# A nanobody against a clostridial acyl carrier-related protein

The target was a peptide maturation system acyl carrier-related protein from *Clostridium*, possibly a single domain of it.

Target sequence: MKSSIINNIFIRRTGIDFQKNIQLQNVSLLGEQIGIKPRDLVLILFDIEKEMGISVSADYINVGKFNTYENILKCIDE

Starting nanobody, numbered sequentially along the chain: QVQLVESGGGLVQAGGSLTLSCVASGRILSNADVGWFRQAPGKEREFVAAIKLSGGSTNYADSVKGRFTISRDDAKNTVYLQMNSLKPEETAVYYCAAYATLRGSGGDVLLVYWGQGTQVTVSS

A model of the two together, with the target as the first chain:
Amino acid sequence: MKSSIINNIFIRRTGIDFQKNIQLQNVSLLGEQIGIKPRDLVLILFDIEKEMGISVSADYINVGKFNTYENILKCIDE
Amino acid sequence: QVQLVESGGGLVQAGGSLTLSCVASGRILSNADVGWFRQAPGKEREFVAAIKLSGGSTNYADSVKGRFTISRDDAKNTVYLQMNSLKPEETAVYYCAAYATLRGSGGDVLLVYWGQGTQVTVSS
């Protein structure tokens, strides 16, 4: 349920289906392999807050909890 | 810890002007962008404008070029968005965010802060 919401957000914003590309789930989102721009990752985080009705703590983002798809899923499930 | 507070939203007639303010409480990294984003009813949140704190370079969405101006006042730790010639389509909640890429041991990391938003309503 929550993972489907996150996957759909990433498809809309990036065109990447991370549930079909499992090898990318632990790759740095801002790194060259995936290449999401910081501005676009900010938009993704806004979408997560809005669609899931949650507040995303900057403390988690700023220590790298949102640097990969896998880490985002872990933080949201907490 | 950095907090961003937006202000200056309100009701304005089409063709009118409005200035939004984003006040930061705390230090924002000099390599950060401070940007404005908006979300209209039923639409995805979109980028509006940003200013890079080092050097002051600006970037605008095509839909607002020539009508909106982003600027900053370093002494007040404030970024402004001057919105001229407003259209009803620009009715939205406007959000301020500060963001940067930081290098980390496990790769690049997003540093981000954002505010709660301010409502802008443009009546026809």

All structures and effects on binding described here were computational predictions, not measurements.

## CDR3 and the target helix from P38 to F46

The first design combined A97P and Y99R in the binder's CDR3. A97 had grazed the target's V42 and F46, while Y99 had rested against its P38, R39 and V42. The starting design was predicted to be by far the better binder, and the variant found no reliable placement. Proline may have distorted the base of the loop, or arginine may have been repelled by target R39.

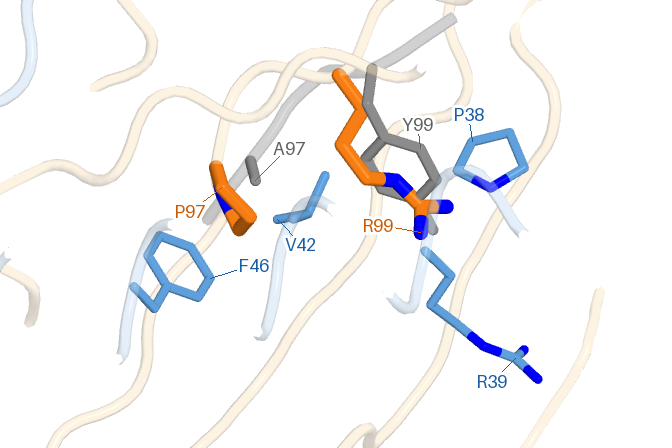
Y99R and A97P overlaid on the earlier pose near P38, R39, V42 and F46, with old side chains gray, new ones orange and target residues blue. In every panel, a dashed line is a polar contact in that particular model; the description keeps to bonds found in a majority of the models.

The next design carried N59W in CDR2 with Y99M, V109L and L110S in CDR3. N59 had brushed target R39, V109 had lain against target G64, and L110, like Y99, had covered a largely hydrophobic patch, in its case target P38, L41, V42 and I61. These mutations were predicted to hinder binding severely. No dependable complex emerged, perhaps because both residues covering the patch changed at once.

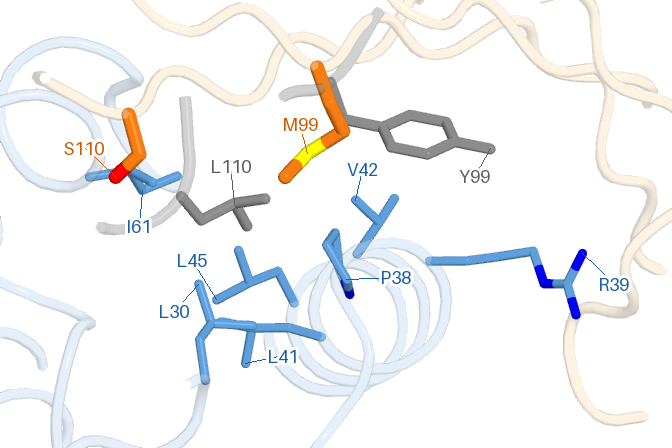
L110S and Y99M overlaid on the earlier pose near target P38, R39, L41, V42 and I61.

S105R and V109I changed a serine with no lasting target contact and the valine beside target G64. The pair was flagged for a predicted affinity gain and became the best design so far. R105 made no stable contact, I109 stayed against G64, and binder D108 gained a backbone hydrogen bond to target S28. The loop may have settled more favorably, though neither mutation could be credited alone.

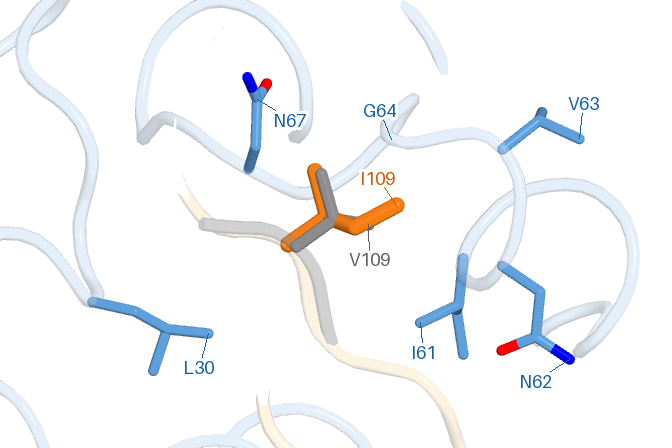
V109I near target I61, N62 and G64.

Y99V, D108Y, L110F and L111D came next. Besides the two residues on the hydrophobic patch, they replaced D108, which touched target S28 and L30, and L111, which lay against target N62. Predicted binding fell sharply, leaving no trustworthy pose. Shrinking one patch residue while enlarging the other may have spoiled the fit.

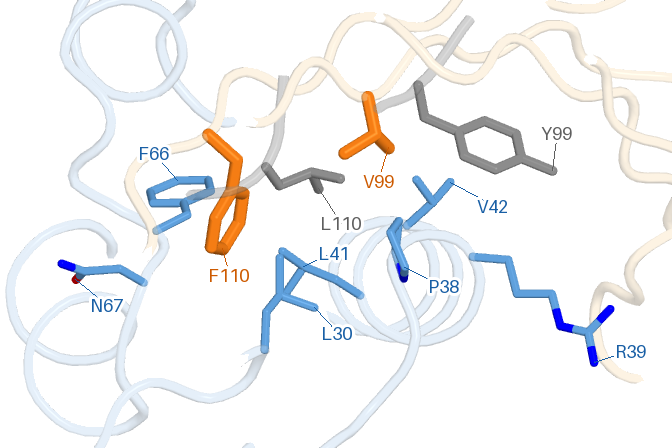
L110F and Y99V near target P38, R39, L41 and V42.

## The CDR3 stretch along target N62 and G64

I109L, L110G, L111H and Y113R altered the residues facing target G64, the patch and target N62, which Y113 now only grazed. The variant was predicted to roughly match the best design so far and was not adopted. In a shifted pose, G110 and H111 lost their contacts and R113 brushed target S57, but L109 reached target L41, V42 and F66. A neighboring aliphatic residue could apparently take over part of L110's role.

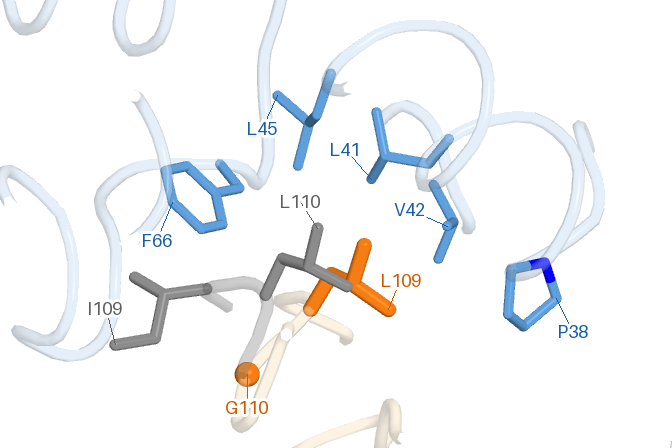
I109L and L110G near target L41, V42 and F66, with the old binder overlaid on the new pose.

G106Y and Y113A replaced residues in slight contact with target N67 and N62, respectively. Together they were predicted to hinder binding. Y106 still only skimmed N67, and A113 skimmed target S57 and Y60. Binder V2 and L111 gained contact with Y60, but the loss of the D108 bond to target S28 and of L110's contact with target I61 may have mattered more.

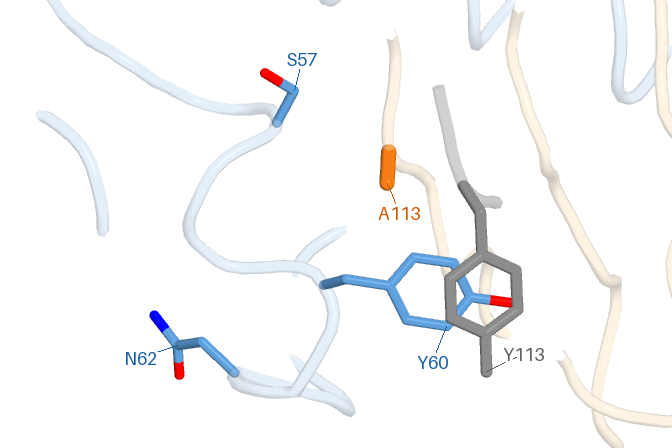
Y113A near target S57, Y60 and N62.

T101I, I109W, L110I and Y113E changed the residues meeting target L30, G64, the patch and N62, in that order. The prediction was an affinity loss. I101 added target P38 and W109 spread over target I61, N62 and G64, but I110 kept only P38 and L41, and E113 held nothing. Backbone hydrogen bonds from binder D108 to target S28 and binder V112 to target N62 vanished, suggesting that the added bulk displaced the loop.

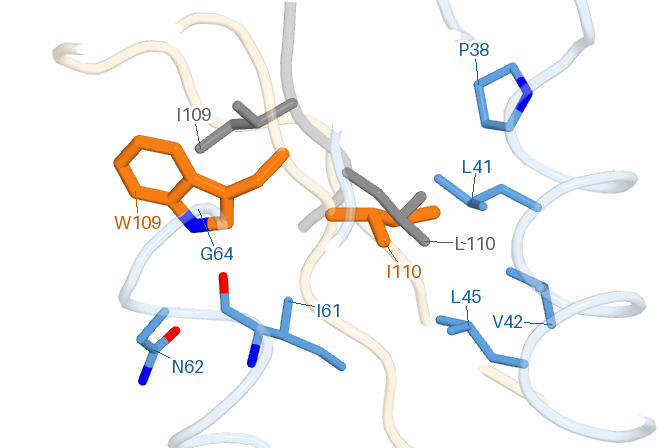
L110I and I109W near target P38, L41, I61, N62 and G64.

Y99D and D108S removed the ring on target P38, R39 and V42 and the aspartate beside target S28 and L30. Modelled binding dropped steeply, with no credible complex. Although aspartate might in principle pair with R39, it would be a poor cover for proline and valine.

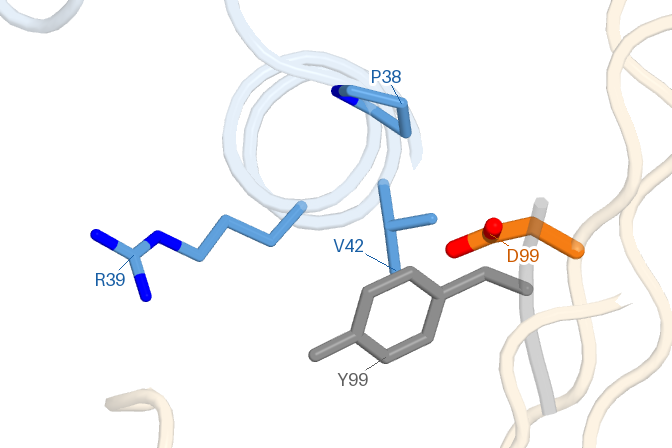
Y99D near target P38, R39 and V42.

## The rim around target P38 and N67

Another design joined D33Y in CDR1 with G106T, D108A and L110S. D33 had lacked a stable contact, G106 had grazed target N67, D108 had bonded to target S28, and L110 had occupied the patch. The variant was predicted to outperform the best design so far by a wide margin, and replaced it.

The pose shifted. Y33 brushed target P38, T106 skimmed target S28 and N67, A108 settled against target G64 and N67, and S110 moved to target N62. Binder T101 also reached P38, although binder E44 lost its salt bridge to target R13. The gain probably reflected a reseating of the loop rather than any single contact. L110S had also appeared in the second design, so the leucine was dispensable in a suitable context.

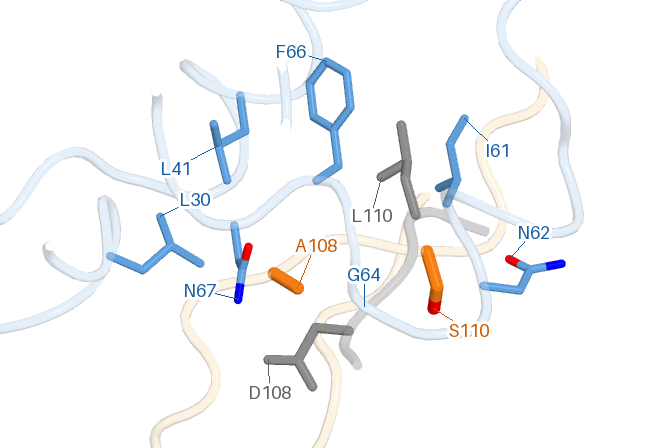
L110S and A108 from D108A near target N62, G64 and N67, with the old binder overlaid on the new pose.

Y99I and G107N replaced the tyrosine on target P38, R39 and V42 and a glycine lying close to target S28, L30, L41, F66 and N67. They were predicted to hinder binding greatly, and no convincing pose remained. Isoleucine lacked the flat ring, and the glycine's crowded surroundings may have left no room for a side chain.

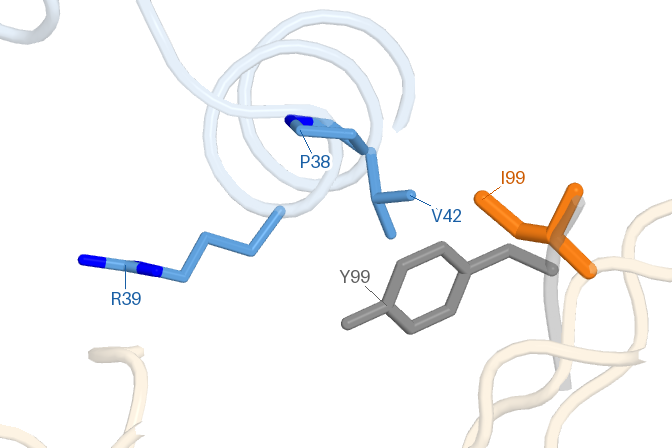
Y99I overlaid on the earlier pose near target P38, R39 and V42.

S110Y and V112N changed the serine against target N62 and a valine against target V42 and L45. The pair was flagged for a predicted affinity loss. Y110 still met N62, but N112 disengaged, binder L111 lost its backbone hydrogen bond to N62, and binder I109 left target F66. A polar amide probably suited the hydrophobic helix face poorly.

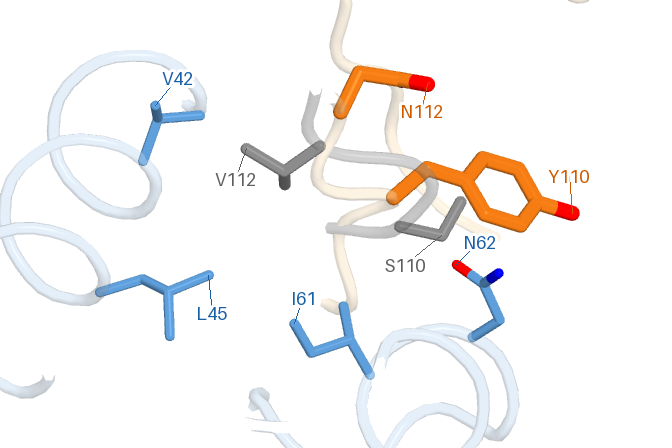
S110Y and V112N near target V42, L45 and N62.

Y99F, G107S, A108G and L111Q removed the tyrosine's hydroxyl and altered the enclosed glycine, the alanine on target G64 and N67, and the leucine whose backbone bonded to target N62. Predicted binding went far down, with no reliable placement. Even phenylalanine did not preserve the complex, though the other three mutations could have been responsible.

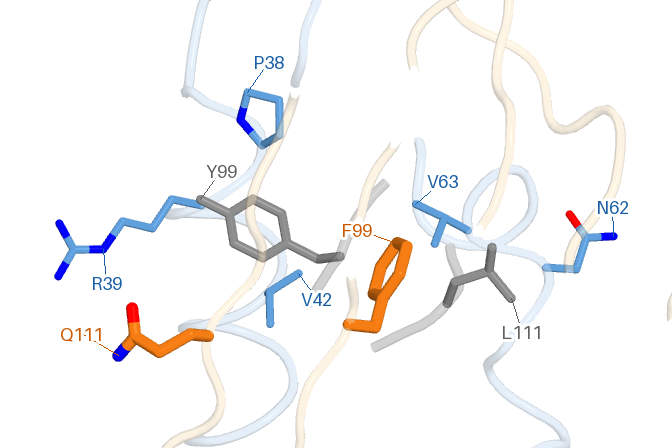
Y99F and L111Q near target P38, R39, V42 and N62.

## CDR2 and the CDR3 flanks near target L30 and A58

K52N and G55D, at CDR2 positions without lasting contacts, accompanied T101Q, beside target P38, and L111A, at the backbone bond to target N62. This variant was predicted to be the better binder and became the best design so far. N52 and D55 remained uninvolved, Q101 spanned target L30 and P38, and A111 kept the bond while fitting against target A58. In the framework, binder F37 regained target V42 and binder E44 its salt bridge to target R13. The longer glutamine and smaller alanine plausibly allowed a closer fit.

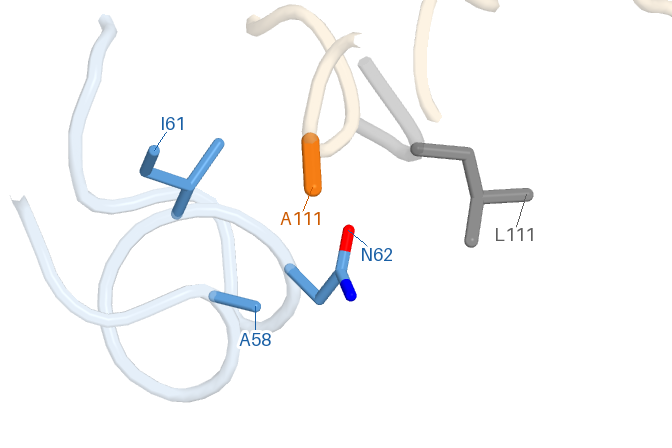
L111A near target A58, I61 and N62.

Y99W, A108L, S110N and A111I enlarged the tyrosine on the helix, the alanines against target G64 and A58, and the serine skimming target I61 and N62. They were predicted to hinder binding badly. No dependable pose was found, possibly because these close-fitting sites could not accept more bulk.

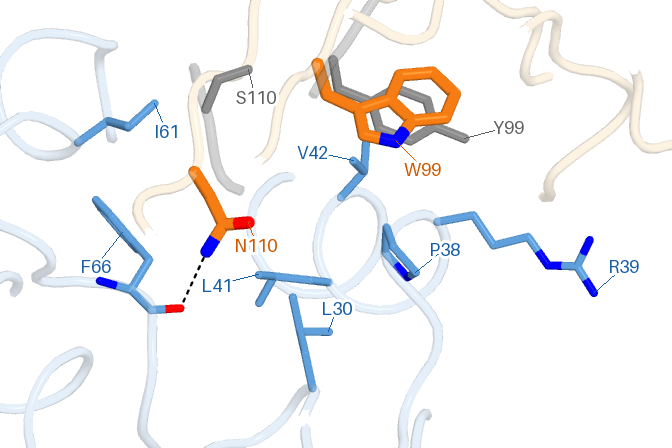
Y99W and S110N near target P38, R39, V42 and I61.

T106G and I109P replaced a threonine grazing target S28, G64 and N67 and the isoleucine that by then covered target P38, L41 and V42. The prediction was a large affinity loss. Neither new residue held a contact. I109 had inherited much of L110's original site, and proline probably both uncovered that patch and bent the loop.

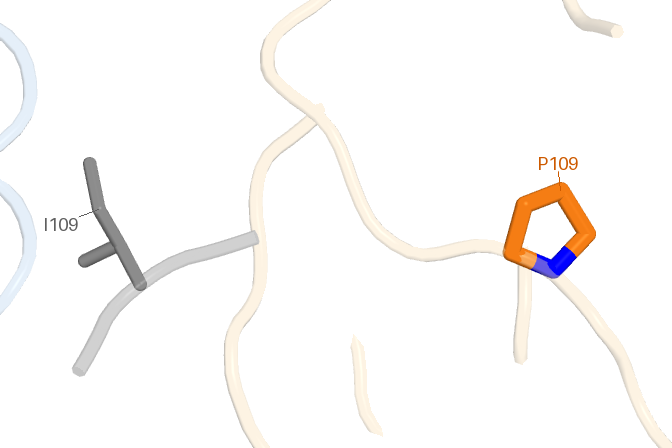
I109P with the old binder overlaid on the new pose and no target residue close enough to be drawn.

T106K and A111Q changed the same threonine and the alanine touching target A58 and N62. Computed binding fell steeply, and no trustworthy complex formed. Long polar side chains may have crowded both sites, although the mutations were not separated.

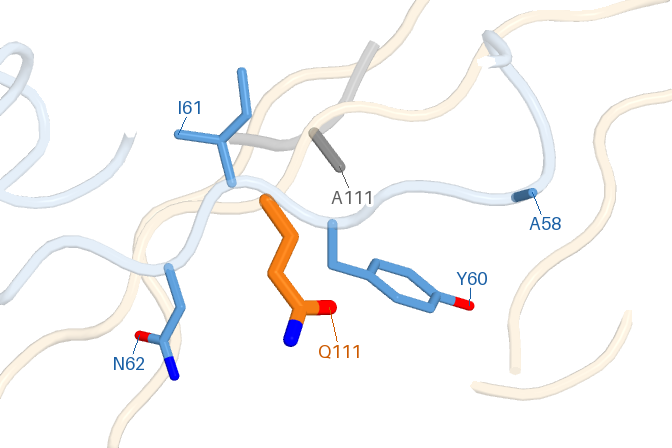
A111Q near target A58, I61 and N62.

Y99V, L102S, G107Y and S110T altered the tyrosine on the helix, a leucine against target N62, the enclosed glycine and the serine near target I61 and N62. The best design so far was predicted to remain much the stronger binder. In a shifted pose, V99 kept only target P38, while S102 and Y107 held no contact. T110 formed a backbone hydrogen bond with target F66, which apparently could not offset these losses or those of the framework bonds to target R12 and R13.

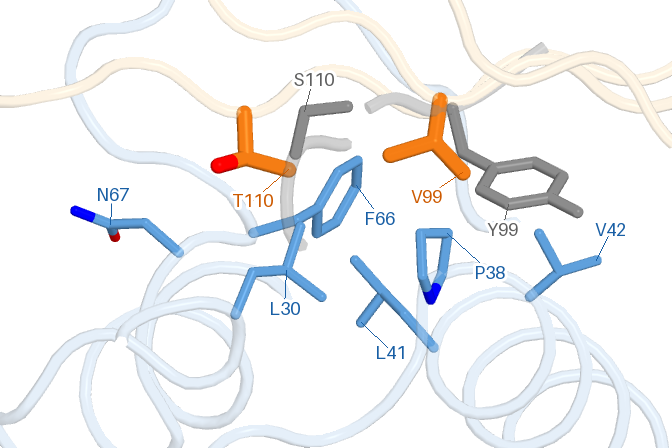
S110T and Y99V near target P38, F66 and N67, with the old binder overlaid on the new pose.

Y99D, G107Q, S110M and V112I revisited the same tyrosine, glycine and serine, along with the valine on target V42. The set was predicted to hinder binding heavily and gave no credible pose. A charge on the hydrophobic patch and a side chain at the crowded glycine site were both plausible causes.

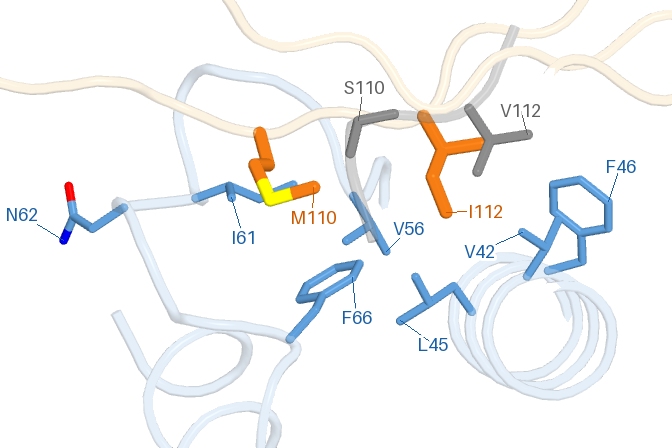
V112I and S110M near target V42, L45, I61 and N62.

## The interface as a whole

The best design overall carried D33Y, K52N, G55D, T101Q, S105R, G106T, D108A, V109I, L110S and L111A. It had a confidently modelled interface and was predicted to bind far better than the starting nanobody.

Final sequence: QVQLVESGGGLVQAGGSLTLSCVASGRILSNAYVGWFRQAPGKEREFVAAINLSDGSTNYADSVKGRFTISRDDAKNTVYLQMNSLKPEETAVYYCAAYAQLRGRTGAISAVYWGQGTQVTVSS

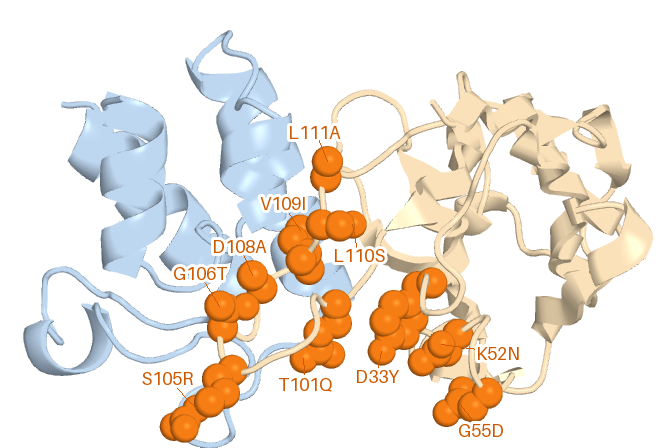
The final complex, with the target pale blue, the binder pale orange and side chains differing from the start as orange spheres.

The predictions favored hydrophobic cover for target P38, L41 and V42, supplied by binder Y99, I109 and V112, with Y33 and Q101 at the rim. Every design that replaced Y99 fared far worse, although each carried other mutations too. The unchanged framework completed the site: binder F37, F47 and W114 lay along the helix from target R39 to F46, E44 formed salt bridges with target R12 and R13, and R45 made a backbone hydrogen bond to R13.

Around that core, the predictions favored small binder residues: glycine at 107, alanine at 108 against target G64 and N67, serine at 110 once I109 covered the patch, and alanine at 111, whose backbone bonded to target N62. With the caution that mutations always came in groups, they argued against replacing Y99, placing proline at 109 or a polar residue at 112, and adding bulk at 107, 108 or 111.